# Designing a nanobody against ArsR

The starting design was a 122-residue nanobody that sat across a largely helical surface of its target, the regulatory protein ArsR from Fluviicola, and reached onto neighbouring strands. None of these binders was made or tested, so all structures and outcomes are computed.

Target: MRAIKPNNYTIEDFQVTIIGEAICHPARKRIVQLLKSNKNLTNTKLSKILNLSKPAITGHLLKLSEANIVDYKYTTHEFKIKLNTNGFNKMEQFIHEIKS

Starting design: QVQLVESGGGSAQPGGSLRLSCAVSGSIHLNSYIGWFRQAPGKQRELVARIRALDGSTNYADSVKGRFTISRDNGWNTVYLQSNSLKPEDSAVYYCNVEQVYESVGLSQHYWGQGTQVTVSS

This is the structural model for those sequences.
């Protein structure tokens, strides 16, 4: 089986893969759930709720951001994170196509 | 998609200043770099300055350190290059650039503006 290599594929080819990688961790699944339920979460609040360091939270948010699953807005001391459910659209389309 | 529009180019005398602006439309994600490249005739396009969306860290070409300052507004709607102590060697077309890094798949996507000319009299 041929391994996926960056030189042979475009970002468009990886749309479903990027989403899969983004949610392929329990902490990131939990972050998505928390963002669904709460509109005023910040990286600092997520660090406290999940009992993870701020750098660890930032690493998780980077992966979610790559998949367009989260949006962010800077403030003077931290950044606010908002869920973007449209980030799941390509995965949802793929799953619906396969199950139909 | 990300769209970039530069402004603020023009002519300056040696020792003068120009402030370049880049209007950024579209969403950038946390693992992105926004900044400025330049290209003089007969030369390769080179990094001038860039700032990381995640933590605001900056990187400058050695040739502009201490003279140029990159900055941004809080919403990343505009990125600025304050260009002081200009030299004839700074004459080039300046391009705004966004690099979106997709670390999960080992790729980057680059977006470029159309460029703005900076000319410093010799």
């Amino acid at each position: 089986m041929r391994a996926i290599k960056p030189n042979n594929y475009t970002i468009e080819d990886f749309q479903v893969t990027i989403i899969g990688e983004a949610i392929c961790h329990p902490a990131r699944k939990r972050i998505v759930q928390l963002l669904k339920s709460n509109k005023n979460l910040t990286n600092t609040k997520l660090s406290k709720i999940l009992n993870l360091s701020k750098p660890a939270i930032t690493g998780h948010l980077l992966k979610l951001s790559e998949a367009n699953i989260v949006d962010y807005k800077y403030t003077t001391h931290e950044f606010k994170i908002k869920l973007n459910t449209n980030g799941f659209n390509k995965m949802e389309q793929f799953i619906h196509e396969i199950k139909s | 998609q990300v769209q970039l529009v530069e402004s603020g180019g023009g002519s300056a005398q040696p020792g003068g200043s120009l402030r370049l602006s880049c209007a950024v439309s579209g969403s950038i994600h946390l693992n992105s770099y926004i900044g400025w490249f330049r290209q003089a005739p007969g030369k390769q396009r080179e990094l001038v300055a860039r700032i990381r969306a995640l933590d605001g860290s900056t990187n400058y070409a050695d040739s502009v350190k201490g003279r140029f300052t990159i900055s941004r507004d809080n919403g990343w709607n505009t990125v600025y290059l304050q260009s002081n102590s200009l030299k004839p060697e700074d004459s080039a077309v300046y391009y705004c650039n966004v690099e979106q890094v997709y670390e999960s798949v080992g790729l980057s996507q680059h977006y470029w503006g159309q460029g703005t000319q900076v000319t410093v009299s010799s």

Residues are numbered sequentially along each chain, without an antibody numbering scheme. Of the nanobody's three binding loops, CDR1 lay between the target's Leu61 to Glu66 helix and the strand carrying Tyr72. CDR2 met target Thr58, Leu62 and Tyr74. CDR3 covered a hydrophobic patch of target Ile11, Phe14 and Ile18 and hydrogen-bonded to Glu66.

## 1. Position 109

The first variant changed glutamine 109 to glutamate in CDR3, where the glutamine only grazed target Ile11. Our calculations indicated that the mutation was neutral toward complex formation, and the start remained the working design. Glutamate rested more fully on Ile11, but a hydrocarbon neighbour presumably offered its charge nothing.

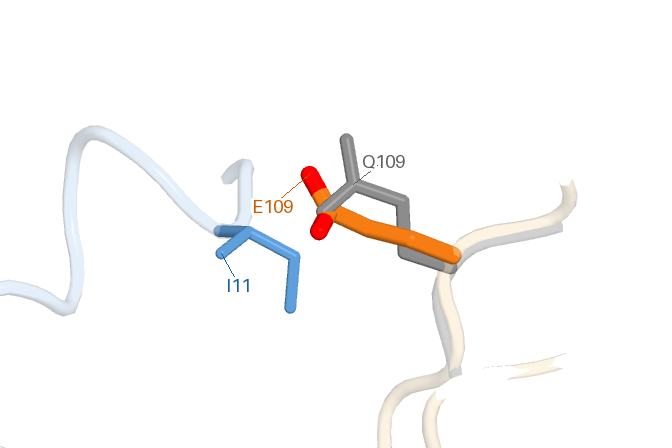
Glutamine 109 to glutamate beside target Ile11, with the old side chain gray, the new one orange and the target blue. In every panel, a dashed line is a polar contact in that particular model; only those that persist from model to model count as bonds in the text.

## 2. Position 29

In CDR1, histidine 29 was changed to arginine. The histidine lay against target Ser65 and Glu66, its backbone hydrogen-bonded to Tyr72. Introducing arginine left predicted affinity about level, so it was not kept. The side chain moved to target Asn68, and binder Arg72 met target Tyr74, apparently an even trade of contacts.

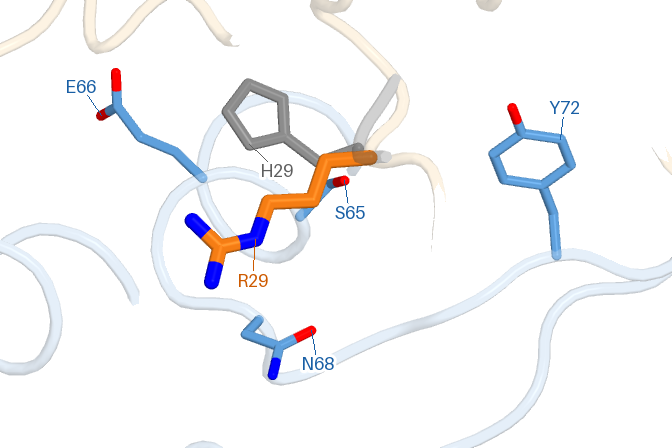
Histidine 29 to arginine, with target Ser65, Glu66, Asn68 and Tyr72.

## 3. Position 102

This variant changed tyrosine 102 to phenylalanine, removing the hydroxyl from a CDR3 ring that sat on target Ile11, Ile18 and Glu66. The modelled binder gripped about the same, and the working design stood. Phenylalanine kept those neighbours, suggesting that the hydroxyl mattered little, although framework Trp76 left target Tyr74.

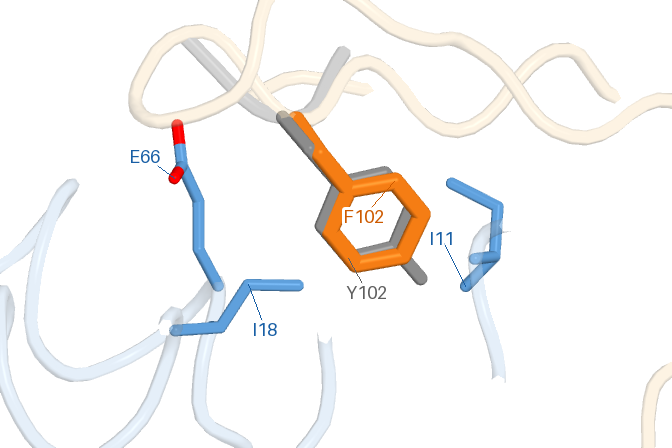
Tyrosine 102 to phenylalanine, with target Ile11, Ile18 and Glu66.

## 4. Position 54

In CDR2, leucine 54 was changed to tyrosine. The leucine rested on target Thr58 and Leu62. Our calculations indicated that this favored complex formation, and the variant became the working design.

Tyrosine touched the same residues, and its broad ring may have covered them better. The contacts alone did not explain the gain, since binder Asn31 left target Leu62, and binder Ala53 and Trp76 lost hold of target Tyr74.

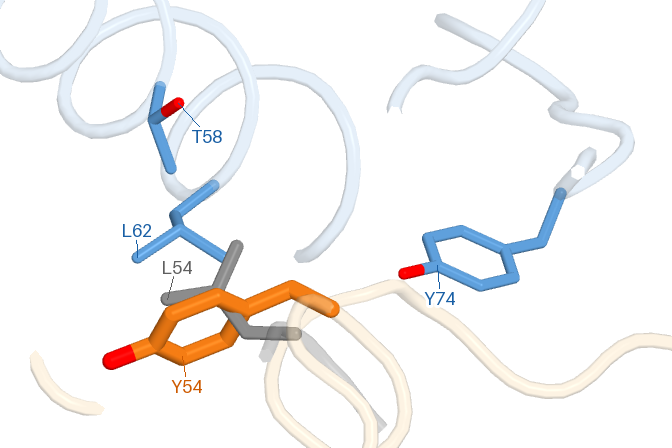
Leucine 54 to tyrosine, with target Thr58, Leu62 and Tyr74.

## 5. Position 102

Tyrosine 102 to phenylalanine was tried on the new working design, where the ring still lay on target Ile11, Ile18 and Glu66. The mutation roughly preserved predicted affinity and was not adopted. Contacts were unchanged, again suggesting a dispensable hydroxyl.

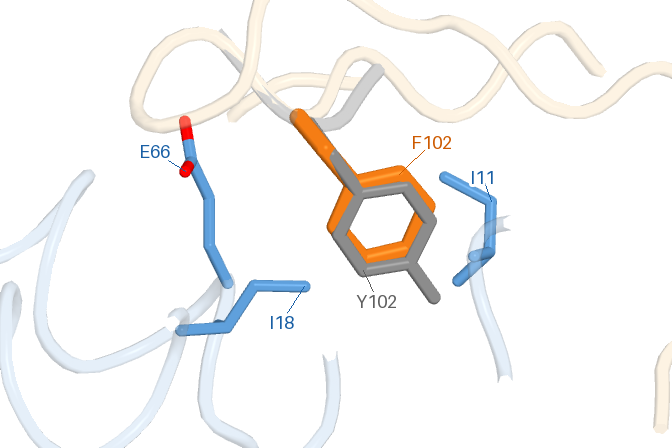
Tyrosine 102 to phenylalanine among target Ile11, Ile18 and Glu66.

## 6. Position 109

Glutamine 109 to glutamate was also repeated, at a residue that still just brushed target Ile11. With it, the binder was predicted to grip about as well, and glutamine stayed. As before, closer contact with Ile11 seemed to bring no net benefit.

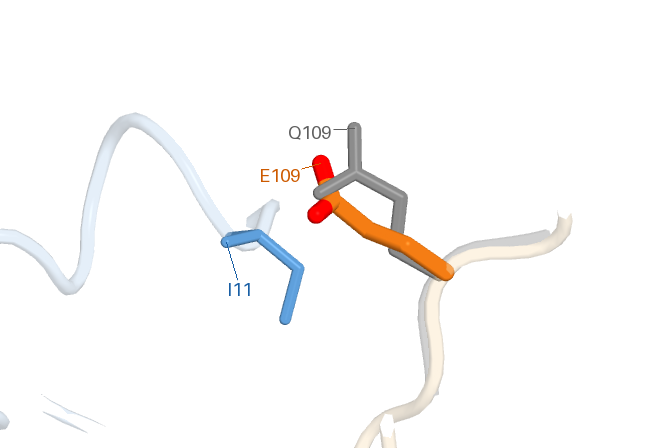
Glutamine 109 to glutamate next to target Ile11.

## 7. Positions 31, 55 and 102

This variant combined asparagine 31 to aspartate, aspartate 55 to threonine and tyrosine 102 to tryptophan. In CDR1, Asn31 now hydrogen-bonded to target Glu66. Asp55 in CDR2 had no stable partner, and binder Tyr102 touched target Ile11, Ile18 and Glu66. Our calculations indicated that the set disfavored complex formation, and it was dropped.

Binder Asp31 touched target Leu62 but placed a negative charge near Glu66, a plausible source of repulsion. Threonine stayed unengaged, while tryptophan kept the ring's contacts and bonded to the Glu66 backbone. Binder Ser104 also left target Glu21, and no single cause was isolated.

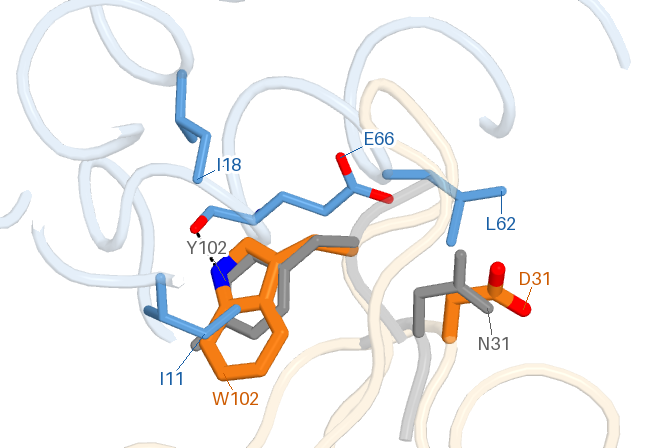
Tyrosine 102 to tryptophan and asparagine 31 to aspartate, with target Ile11, Ile18, Leu62 and Glu66.

## 8. Positions 30, 102 and 104

Next came leucine 30 to methionine, tyrosine 102 to arginine and serine 104 to asparagine. Leu30 in CDR1 nestled among target Leu61, Ser65, Tyr72 and Phe79. In CDR3, Tyr102 lay on the hydrophobic patch, and Ser104 touched target Glu21 and hydrogen-bonded to Glu66. Introducing these mutations sharply lowered predicted affinity, and none was kept.

Arginine only skimmed target Ile18 and Glu66, and both it and binder Leu107 were off target Ile11. Methionine and asparagine retained their predecessors' contacts and added target Leu62 and Lys63, respectively. Uncovering the patch was therefore a likely, though unproven, explanation.

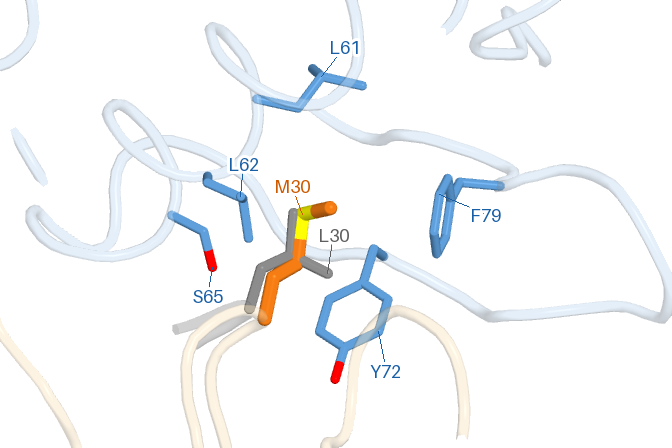
Leucine 30 to methionine, with target Leu61, Leu62, Ser65, Tyr72 and Phe79.

## 9. Positions 29, 30 and 102

The mutations here were histidine 29 to lysine, leucine 30 to isoleucine and tyrosine 102 to phenylalanine. The histidine touched target Ser65 and Glu66, the leucine sat between helix and strands, and the tyrosine lay on the patch. The modelled binder gripped better and became the working design.

Lysine formed a salt bridge with target Asp71 and hydrogen-bonded to Asn68. Isoleucine exchanged target Phe79 for Leu62 and lost the backbone bond to Ser65, while binder Asn31 shifted its hydrogen bond from target Glu66 to Ser65. Phenylalanine kept the ring's contacts and had been neutral alone, so the gain probably arose in CDR1, though the two mutations there were not separated.

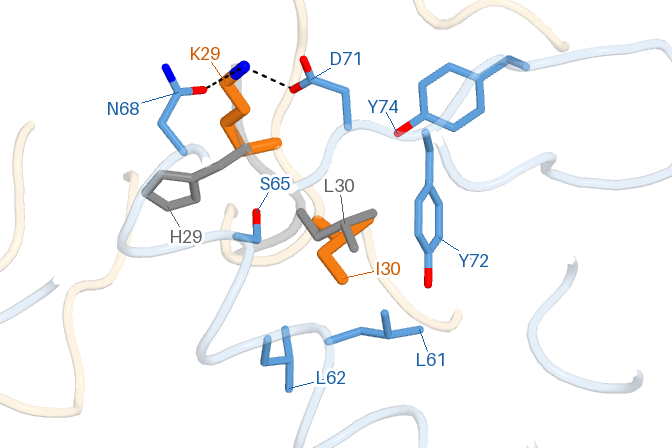
Leucine 30 to isoleucine and histidine 29 to lysine, with target Leu61, Leu62, Ser65, Asn68, Asp71 and Tyr72.

## 10. Position 100

In CDR3, glutamine 100 was changed to arginine. The glutamine scarcely reached target Ser65. Our calculations indicated that the mutation favored complex formation, and it joined the working design.

Arginine hydrogen-bonded to the backbone of target Ser65 and Glu66, and took over from binder Lys29 as the partner of target Asn68. Carbonyls at the end of a helix often lack hydrogen-bond donors, which arginine's long, positive side chain probably supplied.

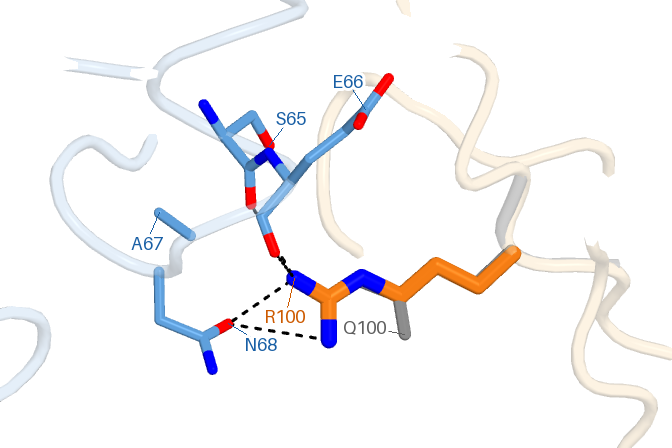
Glutamine 100 to arginine, with target Ser65, Glu66, Ala67 and Asn68.

## 11. Positions 31, 54 and 102

This variant changed asparagine 31 to arginine, tyrosine 54 to glutamine and phenylalanine 102 to methionine. The asparagine touched target Ser65 and Glu66, the tyrosine Thr58 and Leu62, and the phenylalanine Ile11, Ile18 and Glu66. Introducing the set greatly lowered predicted affinity, and it was discarded.

The binder could not be placed reliably, so no new contacts could explain the result. Losing two aromatic rings together may have contributed.

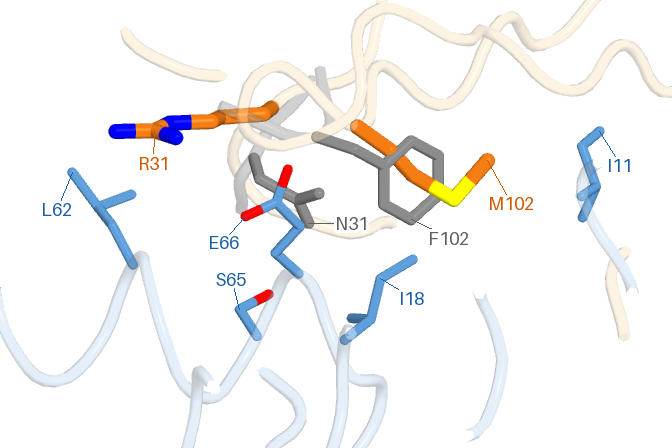
Phenylalanine 102 to methionine and asparagine 31 to arginine, with target Ile11, Ile18, Leu62, Ser65 and Glu66.

## 12. Positions 54, 104 and 105

Tyrosine 54 to threonine came with serine 104 to arginine and valine 105 to tyrosine. Binder Tyr54 covered target Thr58 and Leu62. In CDR3, Ser104 bonded to target Glu66, and Val105 rested on target Phe14 and Ile18. The binder was predicted to grip far worse, and the working design stood.

Threonine reached only target Leu62. Arginine made a salt bridge with target Glu21 but gave up Glu66 and approached the positive Lys63. The new tyrosine added target Ile4 and Glu21. The losses and charge repulsion may have outweighed these added contacts.

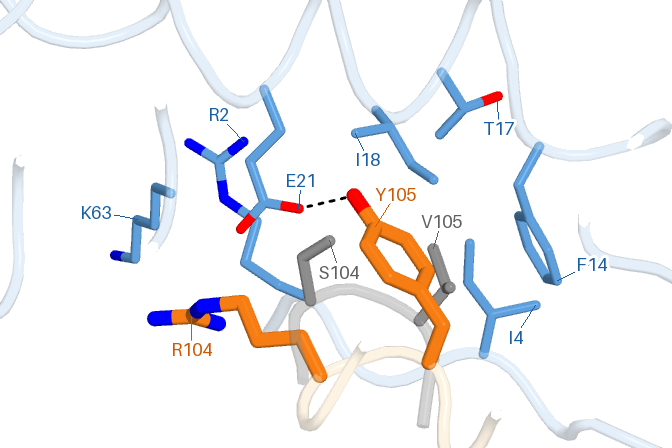
Serine 104 to arginine and valine 105 to tyrosine, with target Ile4, Phe14, Ile18, Glu21 and Lys63.

## 13. Position 107

Leucine 107 to aspartate altered a CDR3 residue lying on target Ile11 and Phe14. Our calculations indicated that it disfavored complex formation, so leucine stayed. Aspartate retained Ile11 but lost Phe14, and binder Ser104 slipped off target Glu21. A short, charged side chain probably suited this patch poorly, because shedding its water is costly without a polar partner.

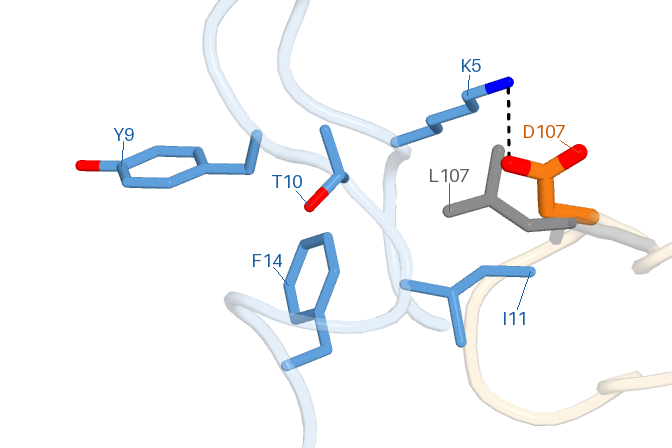
Leucine 107 to aspartate, with target Tyr9, Thr10, Ile11 and Phe14.

## 14. Positions 29, 54 and 109

This variant changed lysine 29 to phenylalanine, tyrosine 54 to leucine and glutamine 109 to glutamate. The lysine paired with target Asp71, the tyrosine covered Thr58 and Leu62, and the glutamine now rested on Ile11. Introducing these mutations lowered predicted affinity steeply, and they were set aside.

Phenylalanine could form no salt bridge and only brushed target Ser65, Asn68 and Asp71. The other positions kept their neighbours, but leucine had already compared unfavorably with tyrosine in variant 4. That reversal and the lost charge pair probably both contributed.

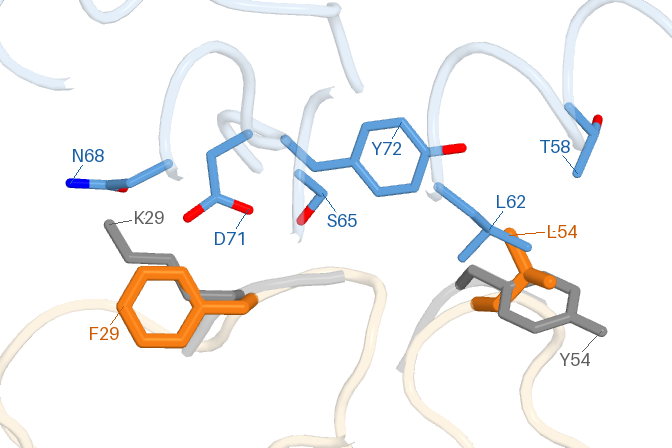
Tyrosine 54 to leucine and lysine 29 to phenylalanine, with target Thr58, Leu62, Ser65, Asn68 and Asp71.

## 15. Positions 30, 54 and 100

Isoleucine 30 to leucine accompanied tyrosine 54 to serine and arginine 100 to threonine. The isoleucine touched target Leu61, Leu62, Ser65 and Tyr72, the tyrosine Thr58 and Leu62, and the arginine Ser65, Glu66 and Asn68. The modelled binder gripped worse and was not carried forward.

Threonine had no lasting contact, and serine lost target Thr58. Leucine reached target Phe79, and binder backbone bonds to target Ser65, Tyr72 and Tyr74 formed, but these apparently did not compensate.

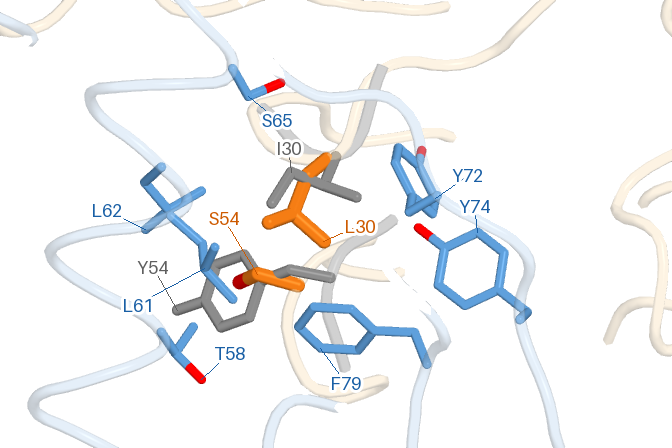
Isoleucine 30 to leucine and tyrosine 54 to serine, with target Thr58, Leu62, Ser65, Tyr72, Tyr74 and Phe79.

## 16. Positions 102, 105 and 108

Within CDR3, this variant changed phenylalanine 102 to tyrosine, valine 105 to tyrosine and serine 108 to phenylalanine. The first two residues lay on the hydrophobic patch, while the serine had no regular partner. Our calculations indicated that the set strongly disfavored complex formation, and it was not kept.

Binder Tyr105 added target Thr17, and binder Phe108 grazed target Arg2, but binder Tyr102 and Leu107 both lost target Ile11. Since tyrosine had been acceptable at 102, the bulk added at 105 or 108 may have displaced the loop.

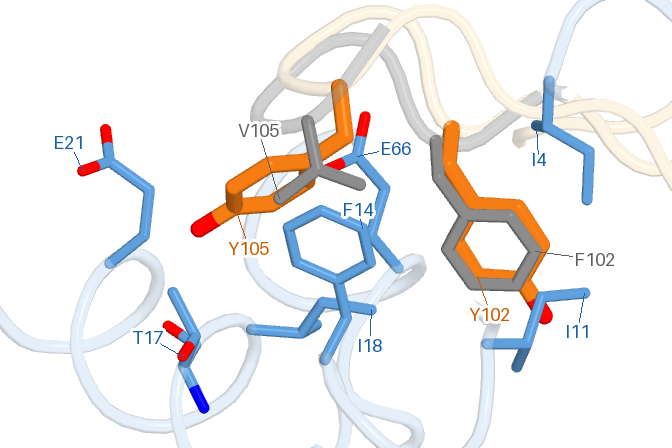
Valine 105 to tyrosine and phenylalanine 102 to tyrosine, with target Ile11, Phe14, Thr17, Ile18 and Glu66.

## The final design and what this target wants

The best design was variant 10, predicted to bind far better than the start. It carried histidine 29 to lysine, leucine 30 to isoleucine, leucine 54 to tyrosine, glutamine 100 to arginine and tyrosine 102 to phenylalanine.

Final design: QVQLVESGGGSAQPGGSLRLSCAVSGSIKINSYIGWFRQAPGKQRELVARIRAYDGSTNYADSVKGRFTISRDNGWNTVYLQSNSLKPEDSAVYYCNVERVFESVGLSQHYWGQGTQVTVSS

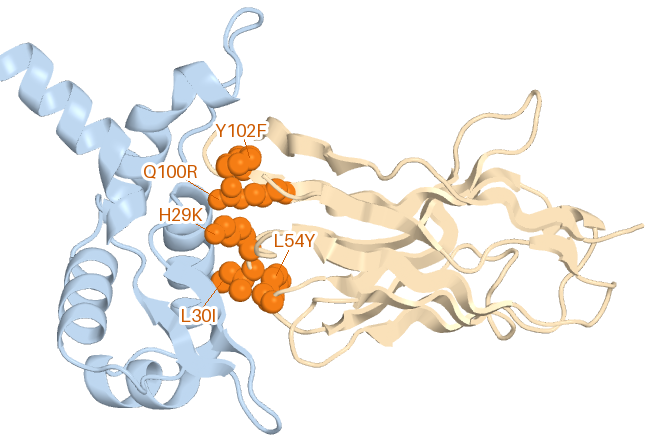
The final complex, with the target pale blue, the binder pale orange and the side chains that differ from the start as orange spheres.

The predictions most clearly favored tyrosine at binder position 54, over target Thr58 and Leu62, and arginine at 100, bonding to target Ser65, Glu66 and Asn68. Each helped as a single mutation. Lysine at 29, facing target Asp71, and isoleucine at 30, between helix and strand, were supported only in combination.

On the target's Ile11, Phe14 and Ile18 patch, the predictions favored hydrophobic cover: phenylalanine or tyrosine at 102, a compact valine at 105 and leucine at 107. The best design also kept small polar side chains at 31 and 104, hydrogen-bonded to target Ser65 and Glu66.

The predictions argued against charge on that patch, most directly aspartate at 107. With less certainty, since the mutations came in groups, they also disfavored small polar residues at 54, extra bulk at 105, and like charges beside target Glu66 or Lys63.